Fitting a minibinder to a sugar phosphate isomerase/epimerase

This site asks a binder to handle oily and charged surfaces at once. Aromatic and aliphatic side chains lie near both acids and bases, many of them on loops. Covering the nonpolar parts can be favorable, but a polar group that loses its water needs a new partner in return.

The target is a sugar phosphate isomerase/epimerase from the PVC group of bacteria, possibly one domain of the protein: MNRRRFLQSATAALAAPAAVSTASAQAVPAKVRIGLDHFAVRATGWKAPQFIEYAGSQKVDTLFLSELLPFENFEDAYLKGLKEQADKAGIALYVGTSSVCPTSARFKPTFGTAEEHLSLCIRVAQALGSPVARCYLGGNDDRKGDGGIQRHIEALLKVFAACKSKATDAGIKISIENHAGDMQSHELKALIEAAGKDWVGANIDPGNATWVMEDPLRHLEVLGPYVNCSSVRDSMIWLNDKDEAVVQWTAIGEGLVDFKAYTKRFAELCPGVPLNIETISGFAKPLPFQKPEFVKELGYEKMPADDLAAFVALAKKGKPIPPFKAPDKEADIKYQKGEFERSVAALRSYGAGVRS

The starting binder has 88 residues: SVSFDDLDLSNLDSDDPDDLKDLVDRMEELLKKMRAMGSEKSGLSEDDYNELMAAVNEAKAVVAKGGDDVKSAVYQLYQVFEMFFYFR

Every structure and binding outcome here comes from computation, not experiment.

At the start, the binder's third helix makes most of the contacts. Its Y75 lies against target D328, K329 and D332, its E82 pairs with target R42, and its M83, Y86 and F87 meet a nonpolar patch formed by target F39, W211, I280 and F283. Each candidate is built from, and compared with, the working design, meaning the best so far.

The first candidate carries E40A, probably a neutral change for binding. Neither glutamate nor alanine at this binder loop position makes steady contact with the target. Binder Y86 loses its packing on target F39, with no apparent cost. The edit is set aside.

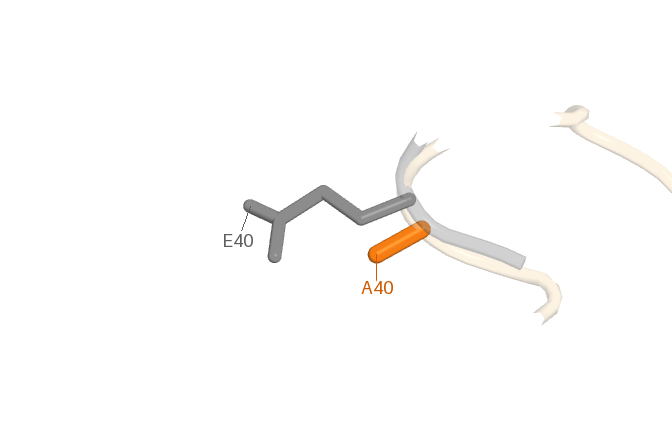
E40A, with no target residue near enough to draw; close-ups show the old side chain in gray, the new in orange and target residues in blue. The close-ups each come from a single predicted structure, whose polar contacts are dashed; the text follows the consensus of the predictions, so the two can differ.

Q79K is classed as enhancing predicted affinity. In the binder's third helix, glutamine rests on target A326 and hydrogen-bonds to its backbone. Lysine instead forms a salt bridge with target D332, which plausibly outweighs both those losses and its closeness to the positive target R42. Q79K enters the working design.

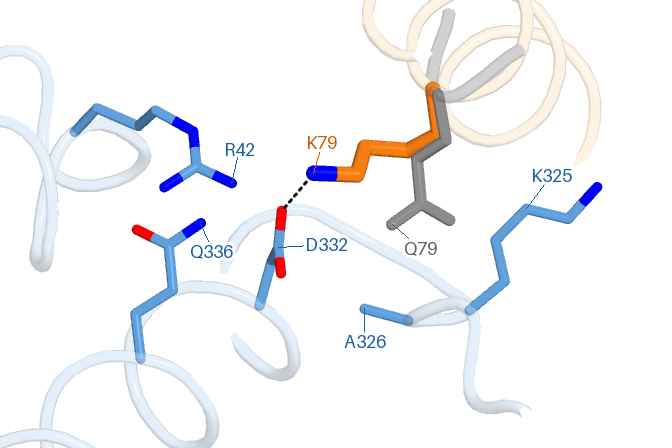
Q79K with target R42, K325, A326, D332 and Q336.

For M83N, the computed verdict is neutral. Methionine in the third helix packs against target F283, while the shorter, polar asparagine only grazes it. That contact seems dispensable in this setting, but the edit offers no gain and M83 stays.

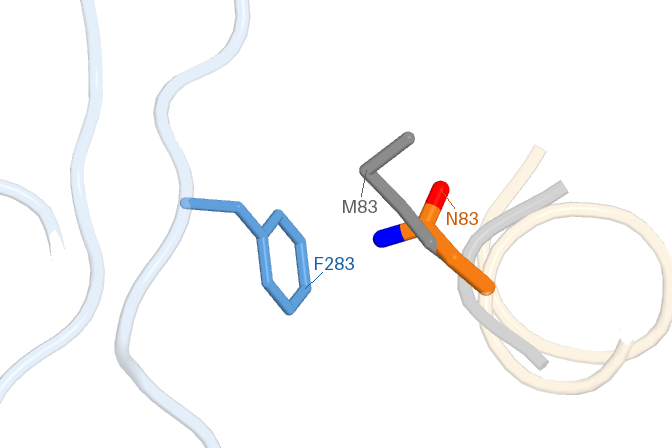
M83N beside target F283.

Given Y75R and M83Q together, the binder will likely bind far worse. Arginine still lies against target D328 and K329, and replaces tyrosine's hydrogen bond to D332 with a salt bridge. Glutamine still packs on target F283. The contacts do not explain so large a drop. Losing the aromatic ring or placing a positive charge beside K329 may matter, but neither edit can be blamed alone. Both are dropped.

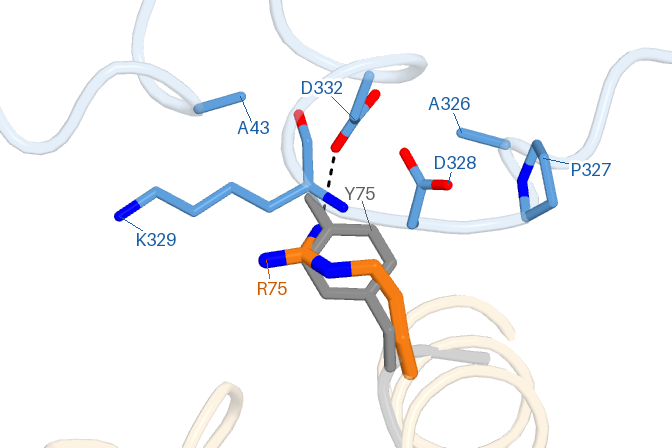
Y75R with target A43, A326, P327, D328, K329 and D332.

Against the working design, the E40K candidate ranks about equally for predicted binding. Reversing the charge brings no steady target contact, so, as with alanine, this loop position appears to matter little. E40 remains.

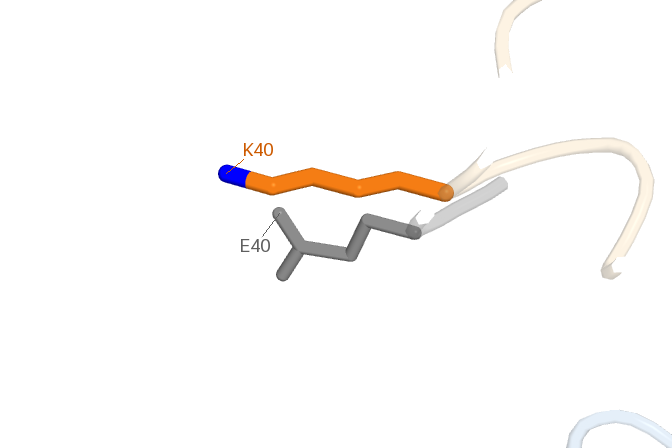
E40K, with no target residue close enough to show.

After E82Y, predicted affinity is lower. The third-helix glutamate forms a salt bridge with target R42, whereas tyrosine packs on target F39. Binder F87 loses its own contact with F39, and binder Y86 gains a backbone hydrogen bond to target R106. The new contacts apparently do not repay the lost charge pair and packing, so E82 is kept.

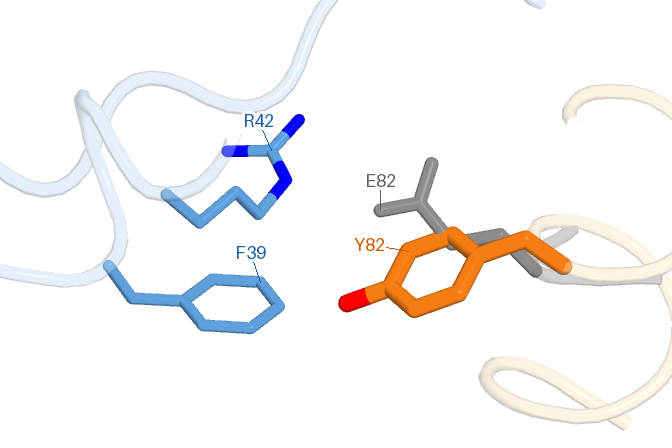
E82Y with target F39 and R42.

The candidate combining Y75R and E82D is probably a far worse binder. The prediction finds no reliable bound arrangement, so there are no new contacts to read. The edits disturb both tyrosine's contacts around target D332 and glutamate's pairing with target R42. Aspartate keeps the charge but has less reach. Y75R now appears in two large losses, which is suggestive, though it has a companion edit each time. Neither edit is kept.

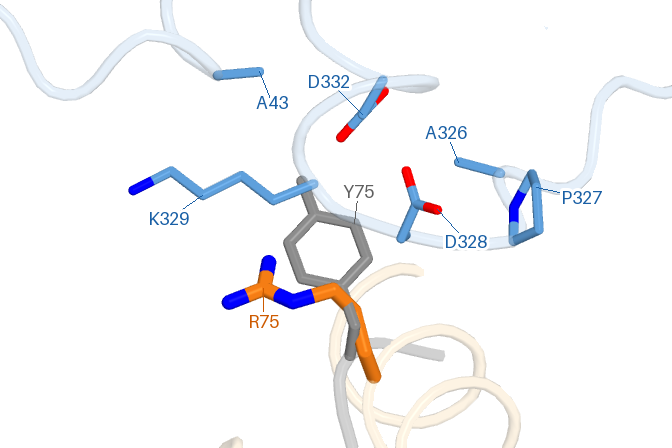
Y75R with target A43, A326 to K329, and D332.

F85T falls in the neutral class for predicted affinity. Although it sits in the third helix, this position only brushes target R106 with either side chain. The large ring seems to add little to the interface, and the working design is unchanged.

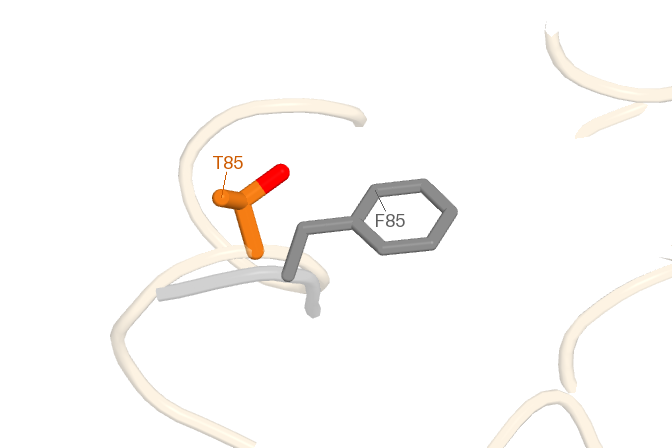
F85T, with no target residue within drawing range.

R26S also draws a neutral computed verdict. Neither arginine nor serine at this position in the binder's first helix has a lasting target contact, which fits the outcome. The edit is not carried forward.

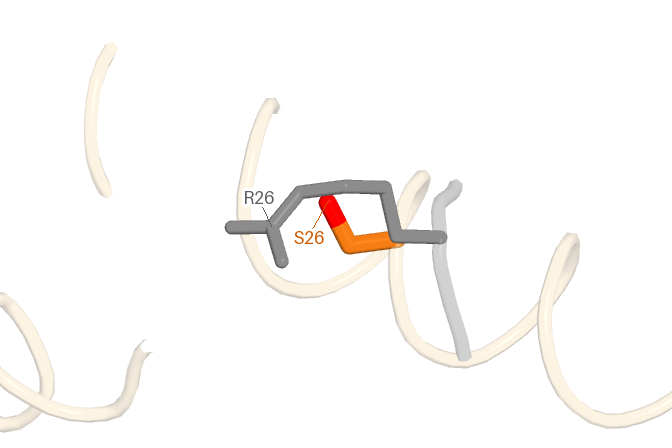
R26S, with no target residue near enough to appear.

With F87I, the binder is expected to bind better. Near the end of the third helix, phenylalanine packs on target F39, I280 and F283. Isoleucine keeps those partners and also meets target W249. A compact, branched side chain may fit this nonpolar patch better than a flat ring does. F87I joins Q79K in the working design.

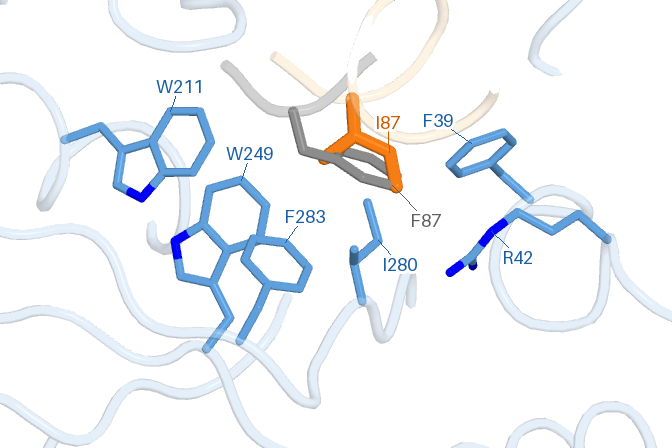
F87I among target F39, R42, W211, W249, I280 and F283.

Set against that design, the candidate with S39P and F84V ranks higher for predicted binding. Binder position 39 is in a loop and position 84 in the third helix, and neither steadily touches the target before or after. Contacts therefore do not explain the gain. An effect on the binder's own shape is possible, but credit cannot be divided between the edits. Both are carried forward.

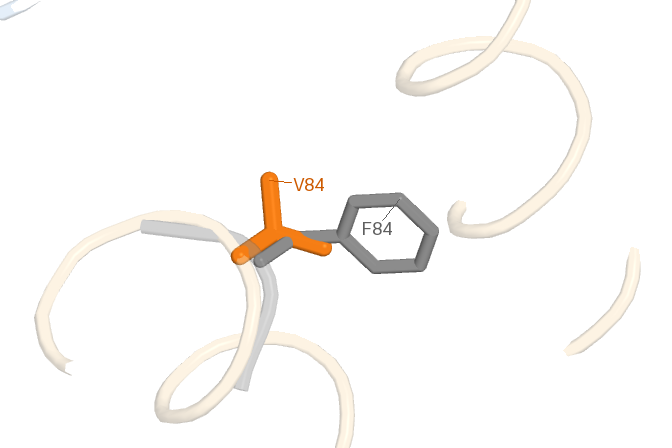
F84V, with no target residue close enough to draw.

After M83N is made in this updated design, predicted affinity is much lower. Asparagine again only grazes target F283, but now other contacts change too. Binder D5 leaves target L69, binder D13 leaves target K329, and binder I87 leaves target F39. Binder R88 picks up target D37 and F39, and I87 gains a backbone hydrogen bond to target R106, evidently without making up the loss. Since the same edit is neutral earlier, methionine's value seems to depend on the surrounding sequence, perhaps including the smaller residues now at 84 and 87. M83 stays.

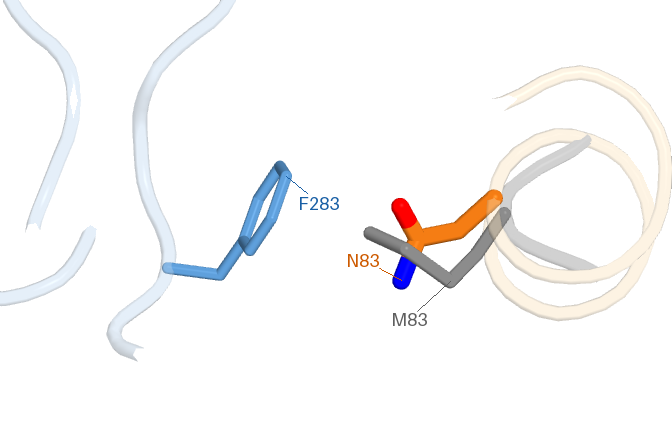
M83N next to target F283.

D13E with L30N probably makes a worse binder. In its loop, glutamate packs on target K329 just as aspartate does, and position 30 in the first helix has no steady target contact either way. Elsewhere, binder D5 loses its packing on target L69 and its hydrogen bond to T110, and binder E82 stops packing on target R42. Replacing leucine with a polar residue could unsettle the fold, but the pair does not isolate that effect. Both edits are discarded.

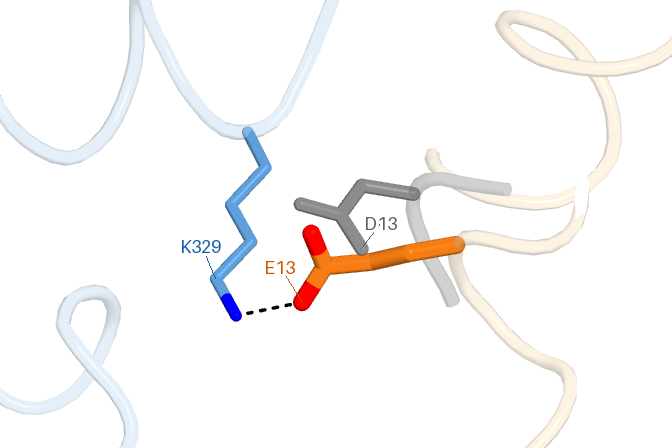
D13E beside target K329.

D13E paired with M83N is classed as reducing predicted affinity. E13 still packs on target K329, and this time N83 packs on target F283, but the binder shifts position. Its S72, Y75 and K79 gain packing on target P327, A326 and D332, respectively, while D5 and E82 lose the same contacts as in the previous candidate. Keeping the local contacts apparently does not guarantee keeping distant ones. Neither edit is adopted.

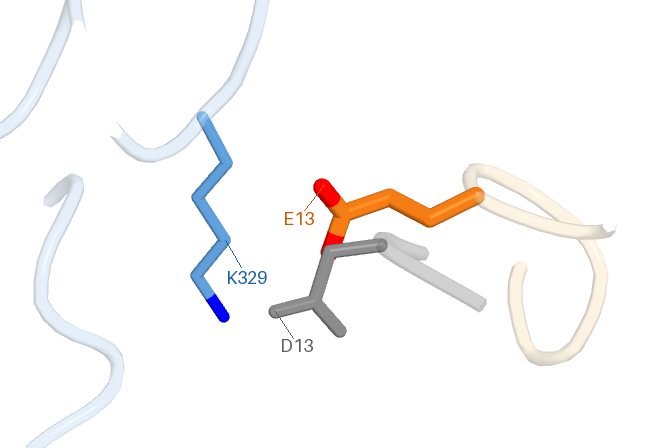
D13E and target K329.

For M83N with R88H, the computed verdict is a large loss. The binder's terminal arginine packs on target W211 and makes a backbone hydrogen bond to target R106. Histidine loses that bond and only skims target A180 and W211. N83 scarcely reaches target F283, and binder D5 loses target L69 and T110, although binder S72 gains packing on target P327. Because M83N alone already causes a large predicted loss in this design, histidine's share is unknown. Both edits are set aside.

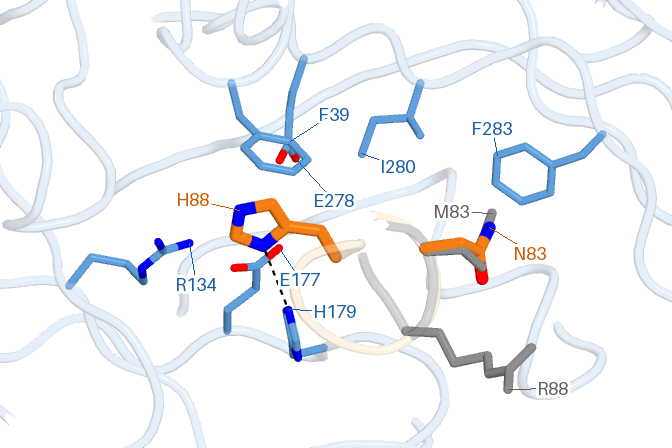
R88H and M83N, with the old binder laid onto the new pose, near target residues including F39, I280 and F283.

The best design overall carries S39P, Q79K, F84V and F87I. It is predicted to bind far better than the start, with a confidently modelled interface.

Its sequence is: SVSFDDLDLSNLDSDDPDDLKDLVDRMEELLKKMRAMGPEKSGLSEDDYNELMAAVNEAKAVVAKGGDDVKSAVYQLYKVFEMVFYIR

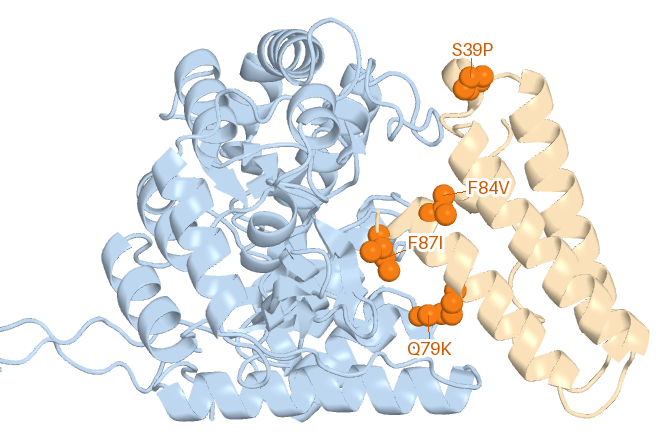
The final complex, with the target pale blue, the binder pale orange and side chains that differ from the start as orange spheres.

The predictions favor a binder whose third helix matches each part of this site. For the target's nonpolar patch, they favor isoleucine at binder position 87 against F39, W249, I280 and F283, and methionine at 83 against F283, with Y86 also resting on F39. For the charged surface, they favor lysine at 79 to pair with target D332 and glutamate at 82 to pair with target R42. Tyrosine at 75 is worth keeping against target D328, K329 and D332, though that evidence comes from paired edits.

At the edges, the best model has binder D5 against target L69, K108 and T110, binder D13 against K329, and binder R88 against R106 and W211. The predictions favor P39 and V84 as a pair, and are indifferent to the edits tried at 26, 40 and 85. They advise against trading the charge at 82 for a ring, putting asparagine at 83 in the final sequence, or using the tested combinations containing Y75R or D13E.